# Shaping a nanobody against a type 11 methyltransferase

An aspartate sits in a surface loop of the target, methyltransferase type 11, offering a negative charge just ahead of a helix. The rest of the site combines loop tyrosines, a phenylalanine and a proline with leucines and polar side chains from the neighboring helices. The binder is a nanobody, a single antibody domain whose binding loops are CDR1, CDR2 and CDR3. All structures and outcomes here come from computer predictions of the interface, not from measurements.

Target sequence: MVEIFKTDISTEKEAKKVKRKLENLFPDYKINFDLEDCDNILRLENNYIDISLVISVLTEHKIEWLGD

Starting nanobody: QVQLQESGGGTVQPGGSLKLSCSAAPEIADKIVAMGWFRQAPGQEREFVAGIILEVDLTYYADSVKGRFTISRDNAMNAVYLQMNSVKAEDTAVYYCAAARNAHLRDRVEGFDYWGQGTQVTVSS

The predicted pose of the binder on its target:
Amino acid sequence: MVEIFKTDISTEKEAKKVKRKLENLFPDYKINFDLEDCDNILRLENNYIDISLVISVLTEHKIEWLGD
Amino acid sequence: QVQLQESGGGTVQPGGSLKLSCSAAPEIADKIVAMGWFRQAPGQEREFVAGIILEVDLTYYADSVKGRFTISRDNAMNAVYLQMNSVKAEDTAVYYCAAARNAHLRDRVEGFDYWGQGTQVTVSS
Repeated sequence: MVEIFKTDISTEKEAKKVKRKLENLFPDYKINFDLEDCDNILRLENNYIDISLVISVLTEHKIEWLGD
Repeated sequence: QVQLQESGGGTVQPGGSLKLSCSAAPEIADKIVAMGWFRQAPGQEREFVAGIILEVDLTYYADSVKGRFTISRDNAMNAVYLQMNSVKAEDTAVYYCAAARNAHLRDRVEGFDYWGQGTQVTVSS
């Protein structure tokens, strides 16, 4: 299962900080940023992804889930 | 060597209040990212009650207790509390403290790695 989010996270330094936070909370998630994309894409991959929890733990940022 | 220690169980009248406490041993404190409470009535499966994501103090509740129970923690200690208000007979159960190394399954038994021994709460007249 892969979930994609638009974010306001536009620098590599902040992306690394957020990635470490998510890795701590969700050790089994595969977490990647695509900062080449104008929407600053966050990609999560796992068998199950708790979308609402991911959004809730990133309250410092604007995060928009792009799923259906 | 107890990793999670619960206290505060007992008998309470309907409409009354009770506060449960749980402390995590230092050896697991830096490994866990979430703590919570589950309960089990006789003949029932263990069910989620309330949880907290420790890093961000995000709290969440089962629908059956929302508005009546409050989970909190002491930031200086490895402890969580469950304030039970407006209790009902259906709240009678053994209450278990639990802690998780992964927030992935935040409200499922399978998502929690450490468990207390349980504390009995009995709601009776």

Numbering runs sequentially along each chain rather than following an antibody scheme. Target residues are always marked as such, and all others belong to the nanobody.

In the starting model, CDR3 lies across the site from Asn102 to Arg106. Val33 in CDR1 rests against target Asn24 and Leu25, and Leu58 in CDR2 meets target Ser56. Each trial mutates the working design, meaning the best sequence so far, and is judged against it. Mutations carry forward only when the variant comes out ahead.

## CDR3 and the helix facing CDR1

What does Val33Arg/Glu55Phe/Arg106Lys do to the starting design? Predicted affinity falls sharply. Arg106 begins with a salt bridge to target Asp50, a hydrogen bond to target Ser52 and packing against target Leu53. Lysine keeps the charge but lacks arginine's broad, flat hydrogen-bonding group. Position 33 gains a charge beside target Leu25, while Glu55, at the fringe of the interface in CDR2, loses one. The variant cannot be placed reliably on the target, so its contacts are unknown.

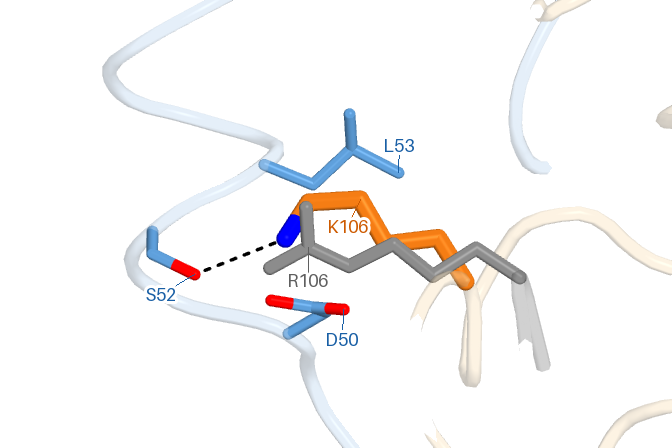
Arg106Lys beside target Asp50, Ser52 and Leu53, with the old side chain gray, the new one orange and target residues blue. Here and below, any dashes link polar atoms that lie close in one sampled model; a bond that most other predictions lack is treated as absent in the text.

How does Val33Thr/His104Tyr/Arg106Asn fare? It underperforms badly in silico. Threonine makes Val33's greasy contact more polar, tyrosine enlarges the ring that lies against target Tyr29, and neutral asparagine cannot form Arg106's salt bridge. No dependable binding arrangement emerges, and any of these changes could be responsible.

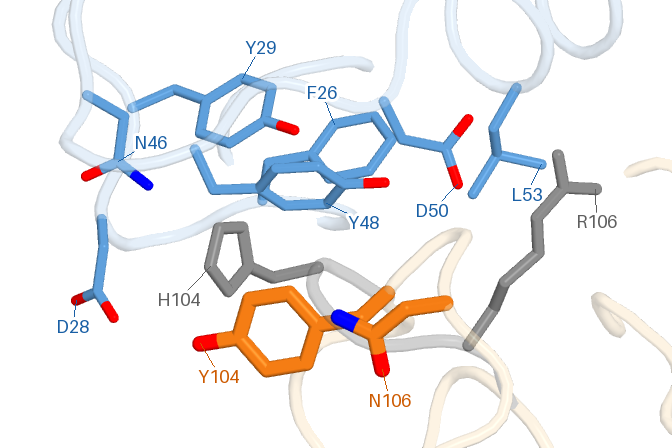
His104Tyr/Arg106Asn, overlaid on the earlier pose, near target Tyr29, Tyr48 and Asp50.

What follows from Ile53Glu/Arg101Gly/Asn102Phe? The combination is expected to hurt greatly. Asn102 rests on target Pro27 and hydrogen-bonds to target Asp28, a bond a phenyl ring cannot make. Ile53 in CDR2 and Arg101 in CDR3 only graze the target, though a charge near its leucines or a looser loop could also be costly. The model leaves the variant's position uncertain.

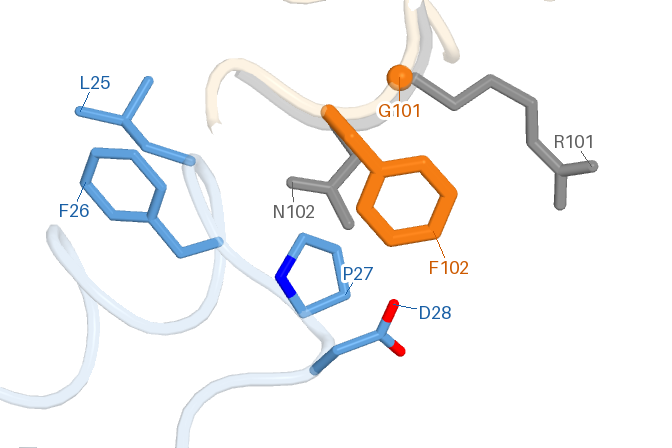
Arg101Gly/Asn102Phe, overlaid on the earlier pose, near target Pro27 and Asp28.

Where does Val33Trp/Ile53Lys/Arg101Ser lead? Predicted affinity falls steeply. Residues 102 to 106 are unchanged, yet no convincing complex forms in the model. Tryptophan may be too bulky for valine's place against target Asn24 and Leu25, and lysine may be ill suited to the target leucines that Ile53 brushes.

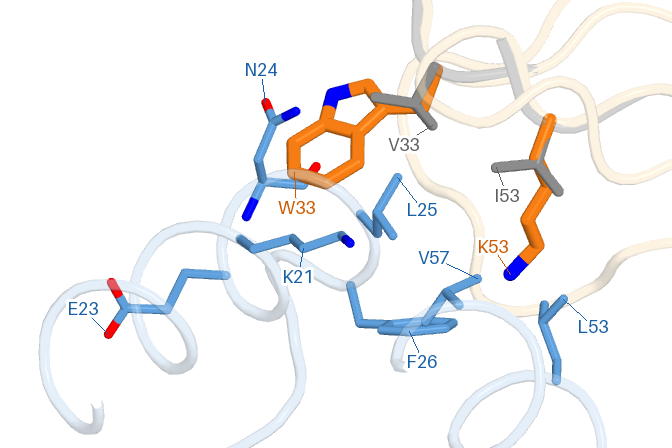
Val33Trp/Ile53Lys, overlaid on the earlier pose, near target Asn24, Leu25 and Leu53.

Does Val33Leu/Asn102Phe/Arg108Glu help or hurt? It is expected to hurt considerably. Leucine keeps position 33 hydrophobic but lengthens it, and phenylalanine removes the amide that partners target Asp28. The charge reversal at CDR3 position 108 affects a residue with no lasting target contact. Without a trustworthy placement, these effects cannot be told apart.

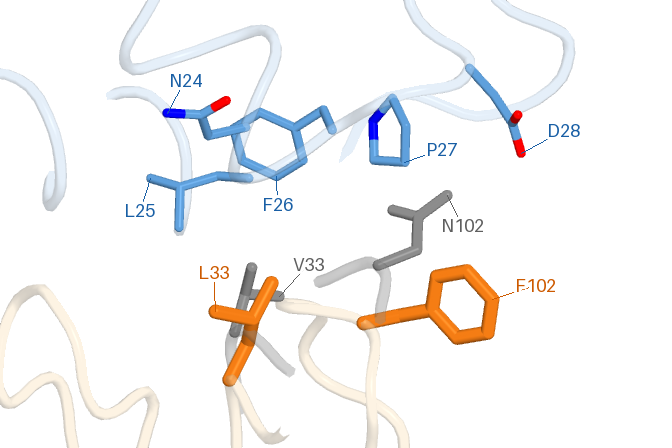
Val33Leu/Asn102Phe beside target Asn24, Leu25, Pro27 and Asp28.

## The middle of CDR3

What happens with Val33Tyr/Ala103Gly/Arg108Asn? The variant underperforms by a wide margin in silico. Ala103 makes a backbone-to-backbone hydrogen bond with target Leu25 and nestles against target Leu25 and Phe26. Glycine could keep that bond, but it gives up the methyl group and adds flexibility, while tyrosine may crowd position 33. These are inferences, since the new binding geometry is unresolved.

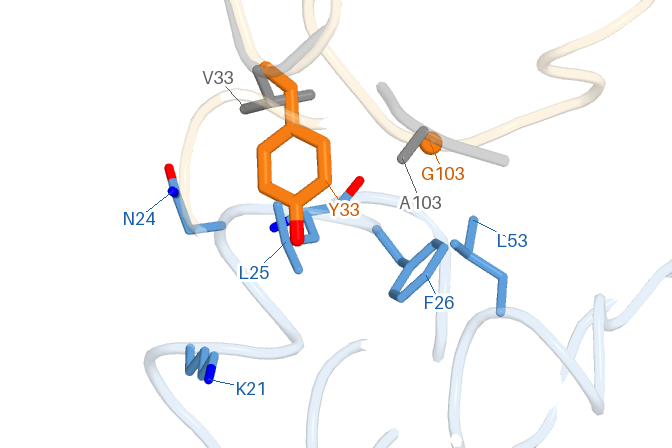
Val33Tyr/Ala103Gly, overlaid on the earlier pose, near target Asn24, Leu25 and Phe26.

And Ala103Leu/His104Tyr/Arg108Thr? Predicted affinity falls a long way. The backbones approach closely at Ala103, so there may be little room for leucine, and tyrosine adds bulk next door, where His104 meets target Tyr29. Crowding is plausible, but the modelled complex is too uncertain to confirm it.

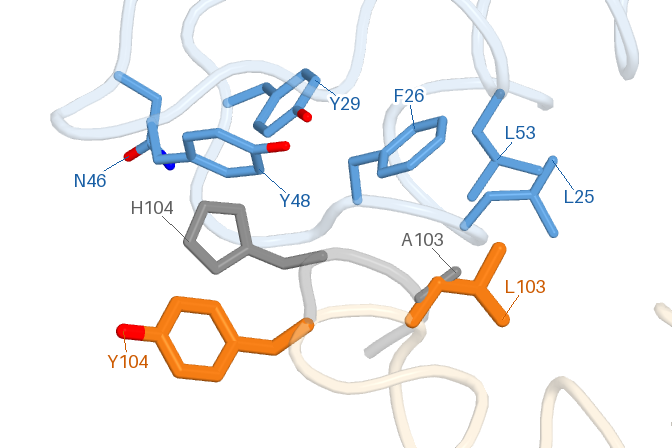
Ala103Leu/His104Tyr beside target Leu25, Phe26, Tyr29 and Tyr48.

How does the site respond to Val33Ile/Glu55Asp/Asn102Asp? Predicted affinity falls, though less steeply than in the preceding trials. Isoleucine adds a carbon at position 33, and aspartate removes one at position 55. Asp102 keeps asparagine's shape but would bring a negative charge near target Asp28, which suggests repulsion. Again, the new contacts cannot be established.

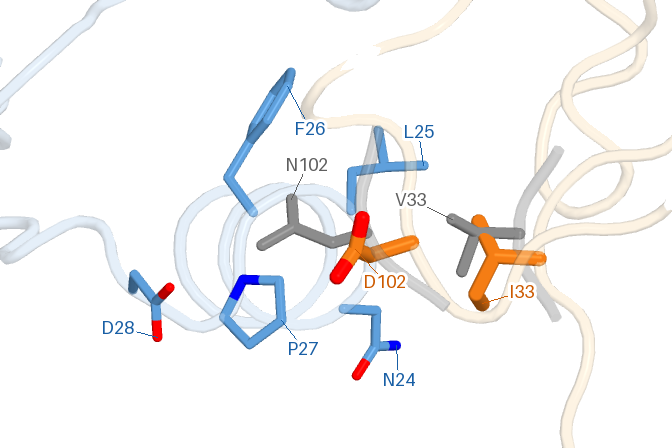
Val33Ile/Asn102Asp beside target Asn24, Leu25, Pro27 and Asp28.

What comes of His104Gly/Val109Ala/Phe112Tyr? Predicted affinity rises sharply, and this variant becomes the working design. The packing of His104 against target Tyr29 gives way to glancing contacts between glycine and target Leu25, Phe26, Tyr29, Tyr48 and Asp50. CDR3 positions 109 and 112 make no consistent contact before or after, so contacts at the mutated positions do not explain the gain.

Removing the ring may let the nanobody settle differently: in this design, Ile53 packs against target Leu53 and Glu55 hydrogen-bonds to target Asn24. Still, no single mutation can take the credit.

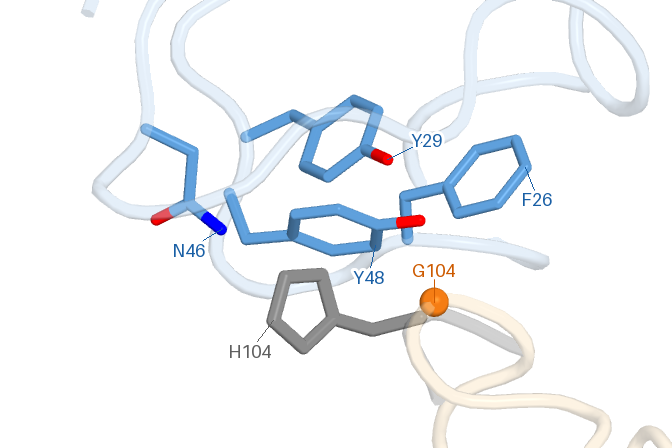
His104Gly beside target Phe26, Tyr29, Asn46 and Tyr48.

How does Ile53Thr/Gly104Gln/Leu105Ile compare? It underperforms heavily in silico. Threonine offers target Leu53 less hydrophobic surface, and glutamine puts a long side chain at position 104. Isoleucine moves the branch point of Leu105, which lies against target Tyr48. Each could disturb the fit, but no reliable pose shows which does.

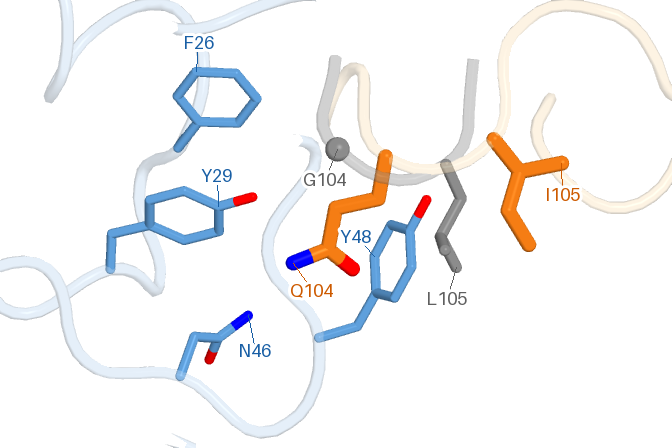
Gly104Gln/Leu105Ile beside target Phe26, Tyr29, Asn46 and Tyr48.

## CDR2 and the target's Tyr48 to Asp50 loop

What is the effect of Glu55Val/Leu105Gly/Arg106Trp? It is expected to hurt severely. Tryptophan hydrogen-bonds to target Asp50 but loses arginine's salt bridge and its contacts with target Ser52 and Leu53. Glycine lets go of target Tyr48. In CDR2, Val55 trades the hydrogen bond to target Asn24 for packing against target Leu25, and Val56 now rests on target Val57, while Ile53 loses its packing with target Leu53. The new hydrophobic contacts apparently cannot repay the losses.

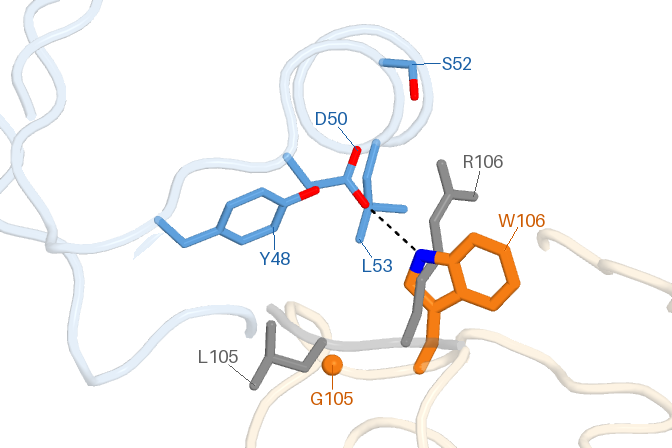
Leu105Gly/Arg106Trp beside target Tyr48, Asp50, Ser52 and Leu53.

Where does Val56Leu/Gly104Asn/Tyr112Phe take the design? It outperforms the working design in silico and replaces it. Where glycine only skims the surface, Asn104 packs against target Tyr29 and Tyr48, hydrogen-bonding to the former and to the backbone of the latter. A short amide, able to both donate and accept hydrogen bonds, seems well matched to this spot.

Leu56 extends valine's faint contacts with target Lys21 and Val57 to target Leu25 and Leu53, and the restored Phe112 makes no regular contact. Asn104 offers the clearest explanation, although the trial does not isolate it.

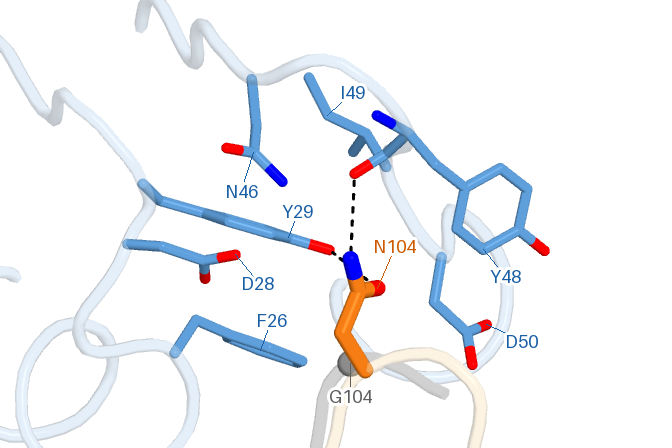
Gly104Asn beside target Tyr29, Asn46, Tyr48 and Asp50.

What about Val33Tyr/Leu105Tyr/Arg106Ser? Predicted affinity falls far below that of the working design. Large rings replace the aliphatic side chains resting on target Leu25 and Tyr48, and serine has neither the charge nor the reach that arginine brings to target Asp50. The prediction settles on no clear binding mode.

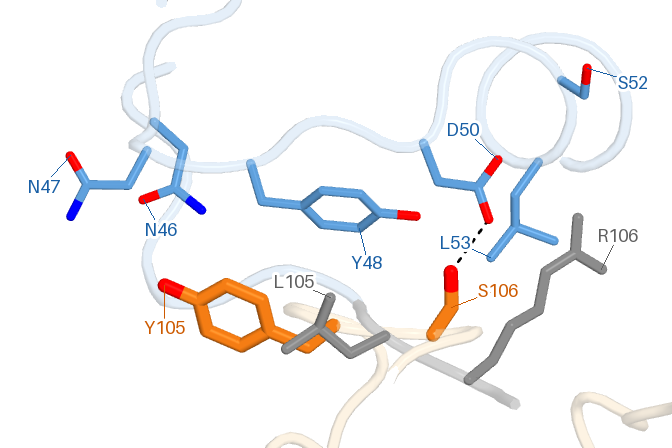
Leu105Tyr/Arg106Ser beside target Tyr48, Asp50, Ser52 and Leu53.

Which way does Glu55Leu/Leu105Gly/Arg106His move predicted affinity? It falls substantially. His106 retains packing against target Leu53, and positions 104, 105 and 106 all hydrogen-bond to target Asp50, largely through backbone atoms. However, histidine is mostly neutral, and the salt bridge and the bond to target Ser52 disappear. So do Leu105's packing with target Tyr48, Glu55's bond to target Asn24 and Val33's packing with target Leu25. Bonds gathered at one residue seem a poor exchange for contacts spread across the site.

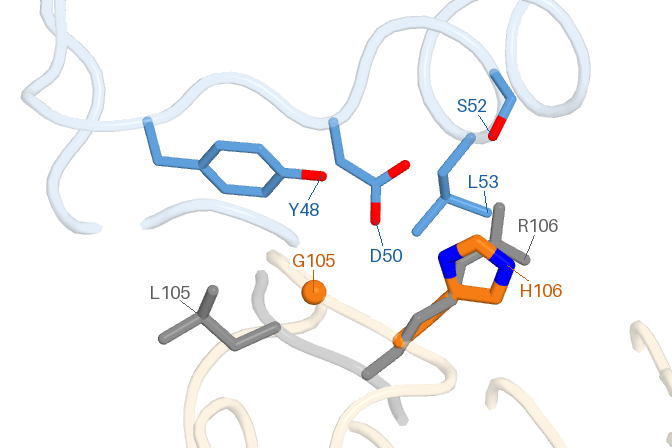
Leu105Gly/Arg106His beside target Tyr48, Asp50, Ser52 and Leu53.

How does Leu56Phe/Leu105Phe/Arg106Leu perform? In silico, it underperforms by a large margin. Phe56 turns light touches into packing against target Lys21, Leu25 and Val57, Leu58 gains contact with target Ser56, and Phe105 stays on target Tyr48. But Leu106 keeps none of arginine's interactions, Asn102 loses its bond to target Asp28, and Asn104 parts from target Tyr29. The lost CDR3 contacts probably outweigh the added CDR2 packing.

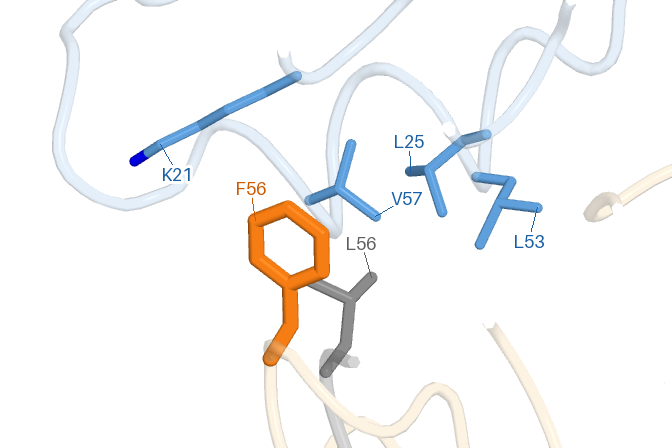
Leu56Phe beside target Lys21, Leu25, Leu53 and Val57.

## CDR3 along target Leu25 to Tyr29

What does Leu56Asn/Arg101Tyr/Ala103His bring? These mutations are expected to hurt a great deal. Leu56 and Arg101 touch the target only lightly, whereas Ala103 sits snugly against target Leu25 and Phe26. A histidine ring there might push the hydrogen-bonded backbones apart, though the variant has no credible placement to check this against.

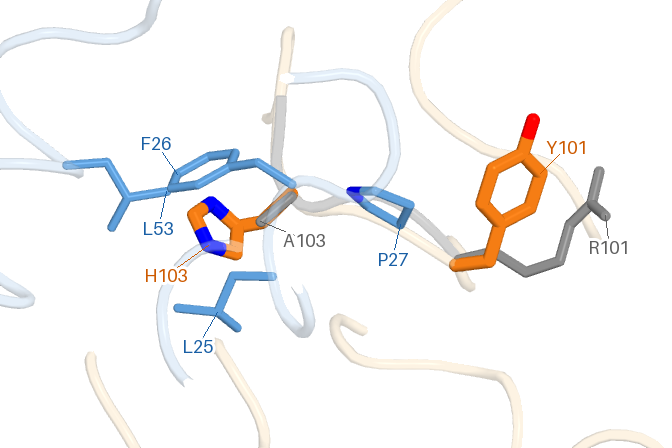
Arg101Tyr/Ala103His, overlaid on the earlier pose, near target Leu25, Phe26 and Pro27.

Is Arg101Gly/Ala103Thr/Arg106Gln a gain or a loss? Predicted affinity falls sharply. Threonine branches close to the backbone, where alanine appears to have little spare room. Glutamine can form hydrogen bonds but cannot replace the charge pairing with target Asp50, and glycine may loosen the loop. The resulting contacts remain undetermined.

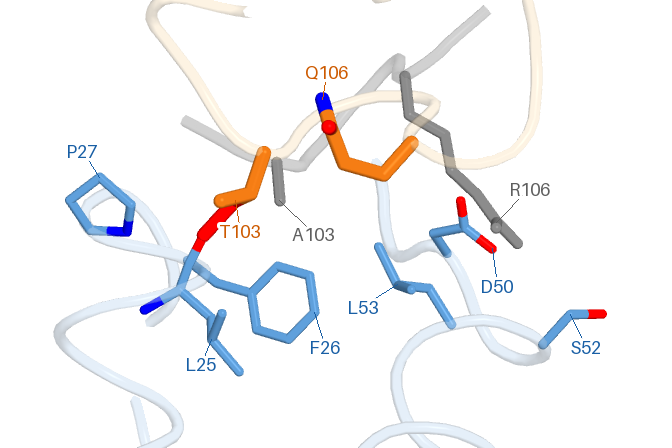
Ala103Thr/Arg106Gln beside target Leu25, Phe26, Asp50 and Ser52.

How does Asp30Ser/Asn104Gly/Arg106Tyr turn out? It greatly underperforms in silico. Asp30 in CDR1 has no persistent contact to lose, but glycine removes the amide that engages target Tyr29 and Tyr48, and tyrosine removes the charge facing target Asp50. Since an earlier working design accommodates Gly104, suspicion leans toward Arg106Tyr, although no firm model of the complex supports that inference.

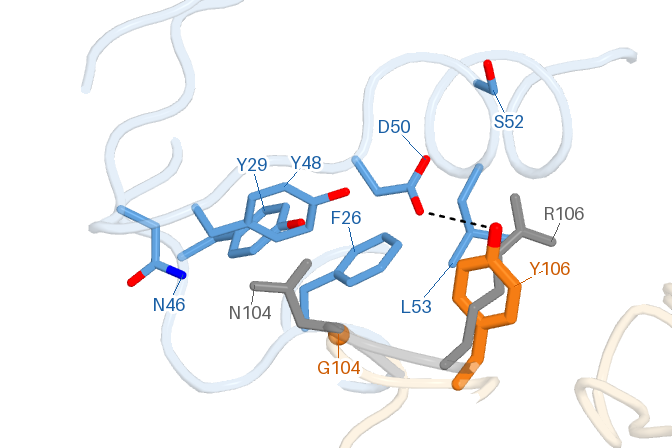
Asn104Gly/Arg106Tyr beside target Tyr29, Tyr48, Asp50 and Ser52.

What results from Asn102Gly/Ala103Arg/Asn104Gln? The set is expected to hurt badly. Glycine strips away the side chain by target Pro27 and Asp28, and arginine brings length and charge to alanine's hydrophobic seat. Glutamine's extra carbon may carry the amide past asparagine's partners. With the variant's position in doubt, the blame cannot be divided.

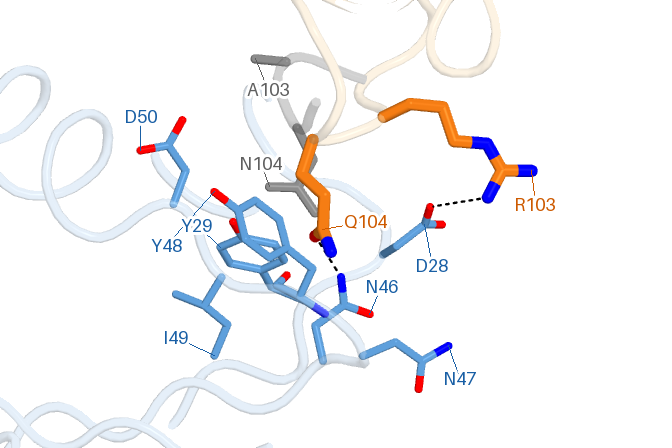
Ala103Arg/Asn104Gln beside target Asp28, Tyr29, Tyr48 and Asp50.

## The interface as a whole

The best design carries Val56Leu/His104Asn/Val109Ala relative to the start, which it far outperforms in silico. Its interface is predicted with moderate confidence.

Final nanobody: QVQLQESGGGTVQPGGSLKLSCSAAPEIADKIVAMGWFRQAPGQEREFVAGIILELDLTYYADSVKGRFTISRDNAMNAVYLQMNSVKAEDTAVYYCAAARNANLRDRAEGFDYWGQGTQVTVSS

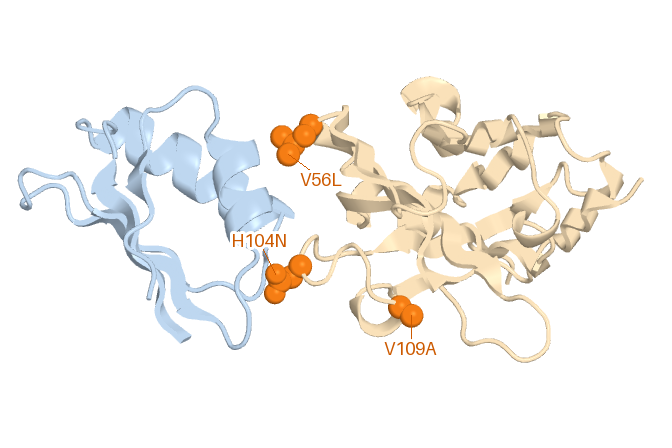
The final complex, with the target pale blue, the nanobody pale orange and side chains that differ from the start as orange spheres.

The predictions favor an interface carried by CDR3 positions 102 to 106. Asn102 supplies a neutral amide for target Asp28 while resting on target Pro27. Ala103 offers a small hydrophobic side chain where its backbone pairs with target Leu25. Position 104 does best with a short amide against target Tyr29 and Tyr48, though glycine is also accommodated. Leu105 covers target Tyr48, and Arg106 supplies charge, hydrogen bonding and reach for target Asp50, Ser52 and Leu53. Around this core, the favored design has compact Val33 on target Leu25, hydrophobic Ile53 on target Leu53 and polar Glu55 at target Asn24.

Because every trial changes several residues, these preferences are inferred from patterns. Within that limit, the predictions argue against replacing Arg106, even with lysine, changing the size of Ala103 or reshaping Leu105. They also disfavor added bulk at position 33, a ring or an acid at 102, and a ring or a longer amide at 104. Extra hydrophobic packing from CDR2 is not expected to compensate for losing the polar contacts of CDR3.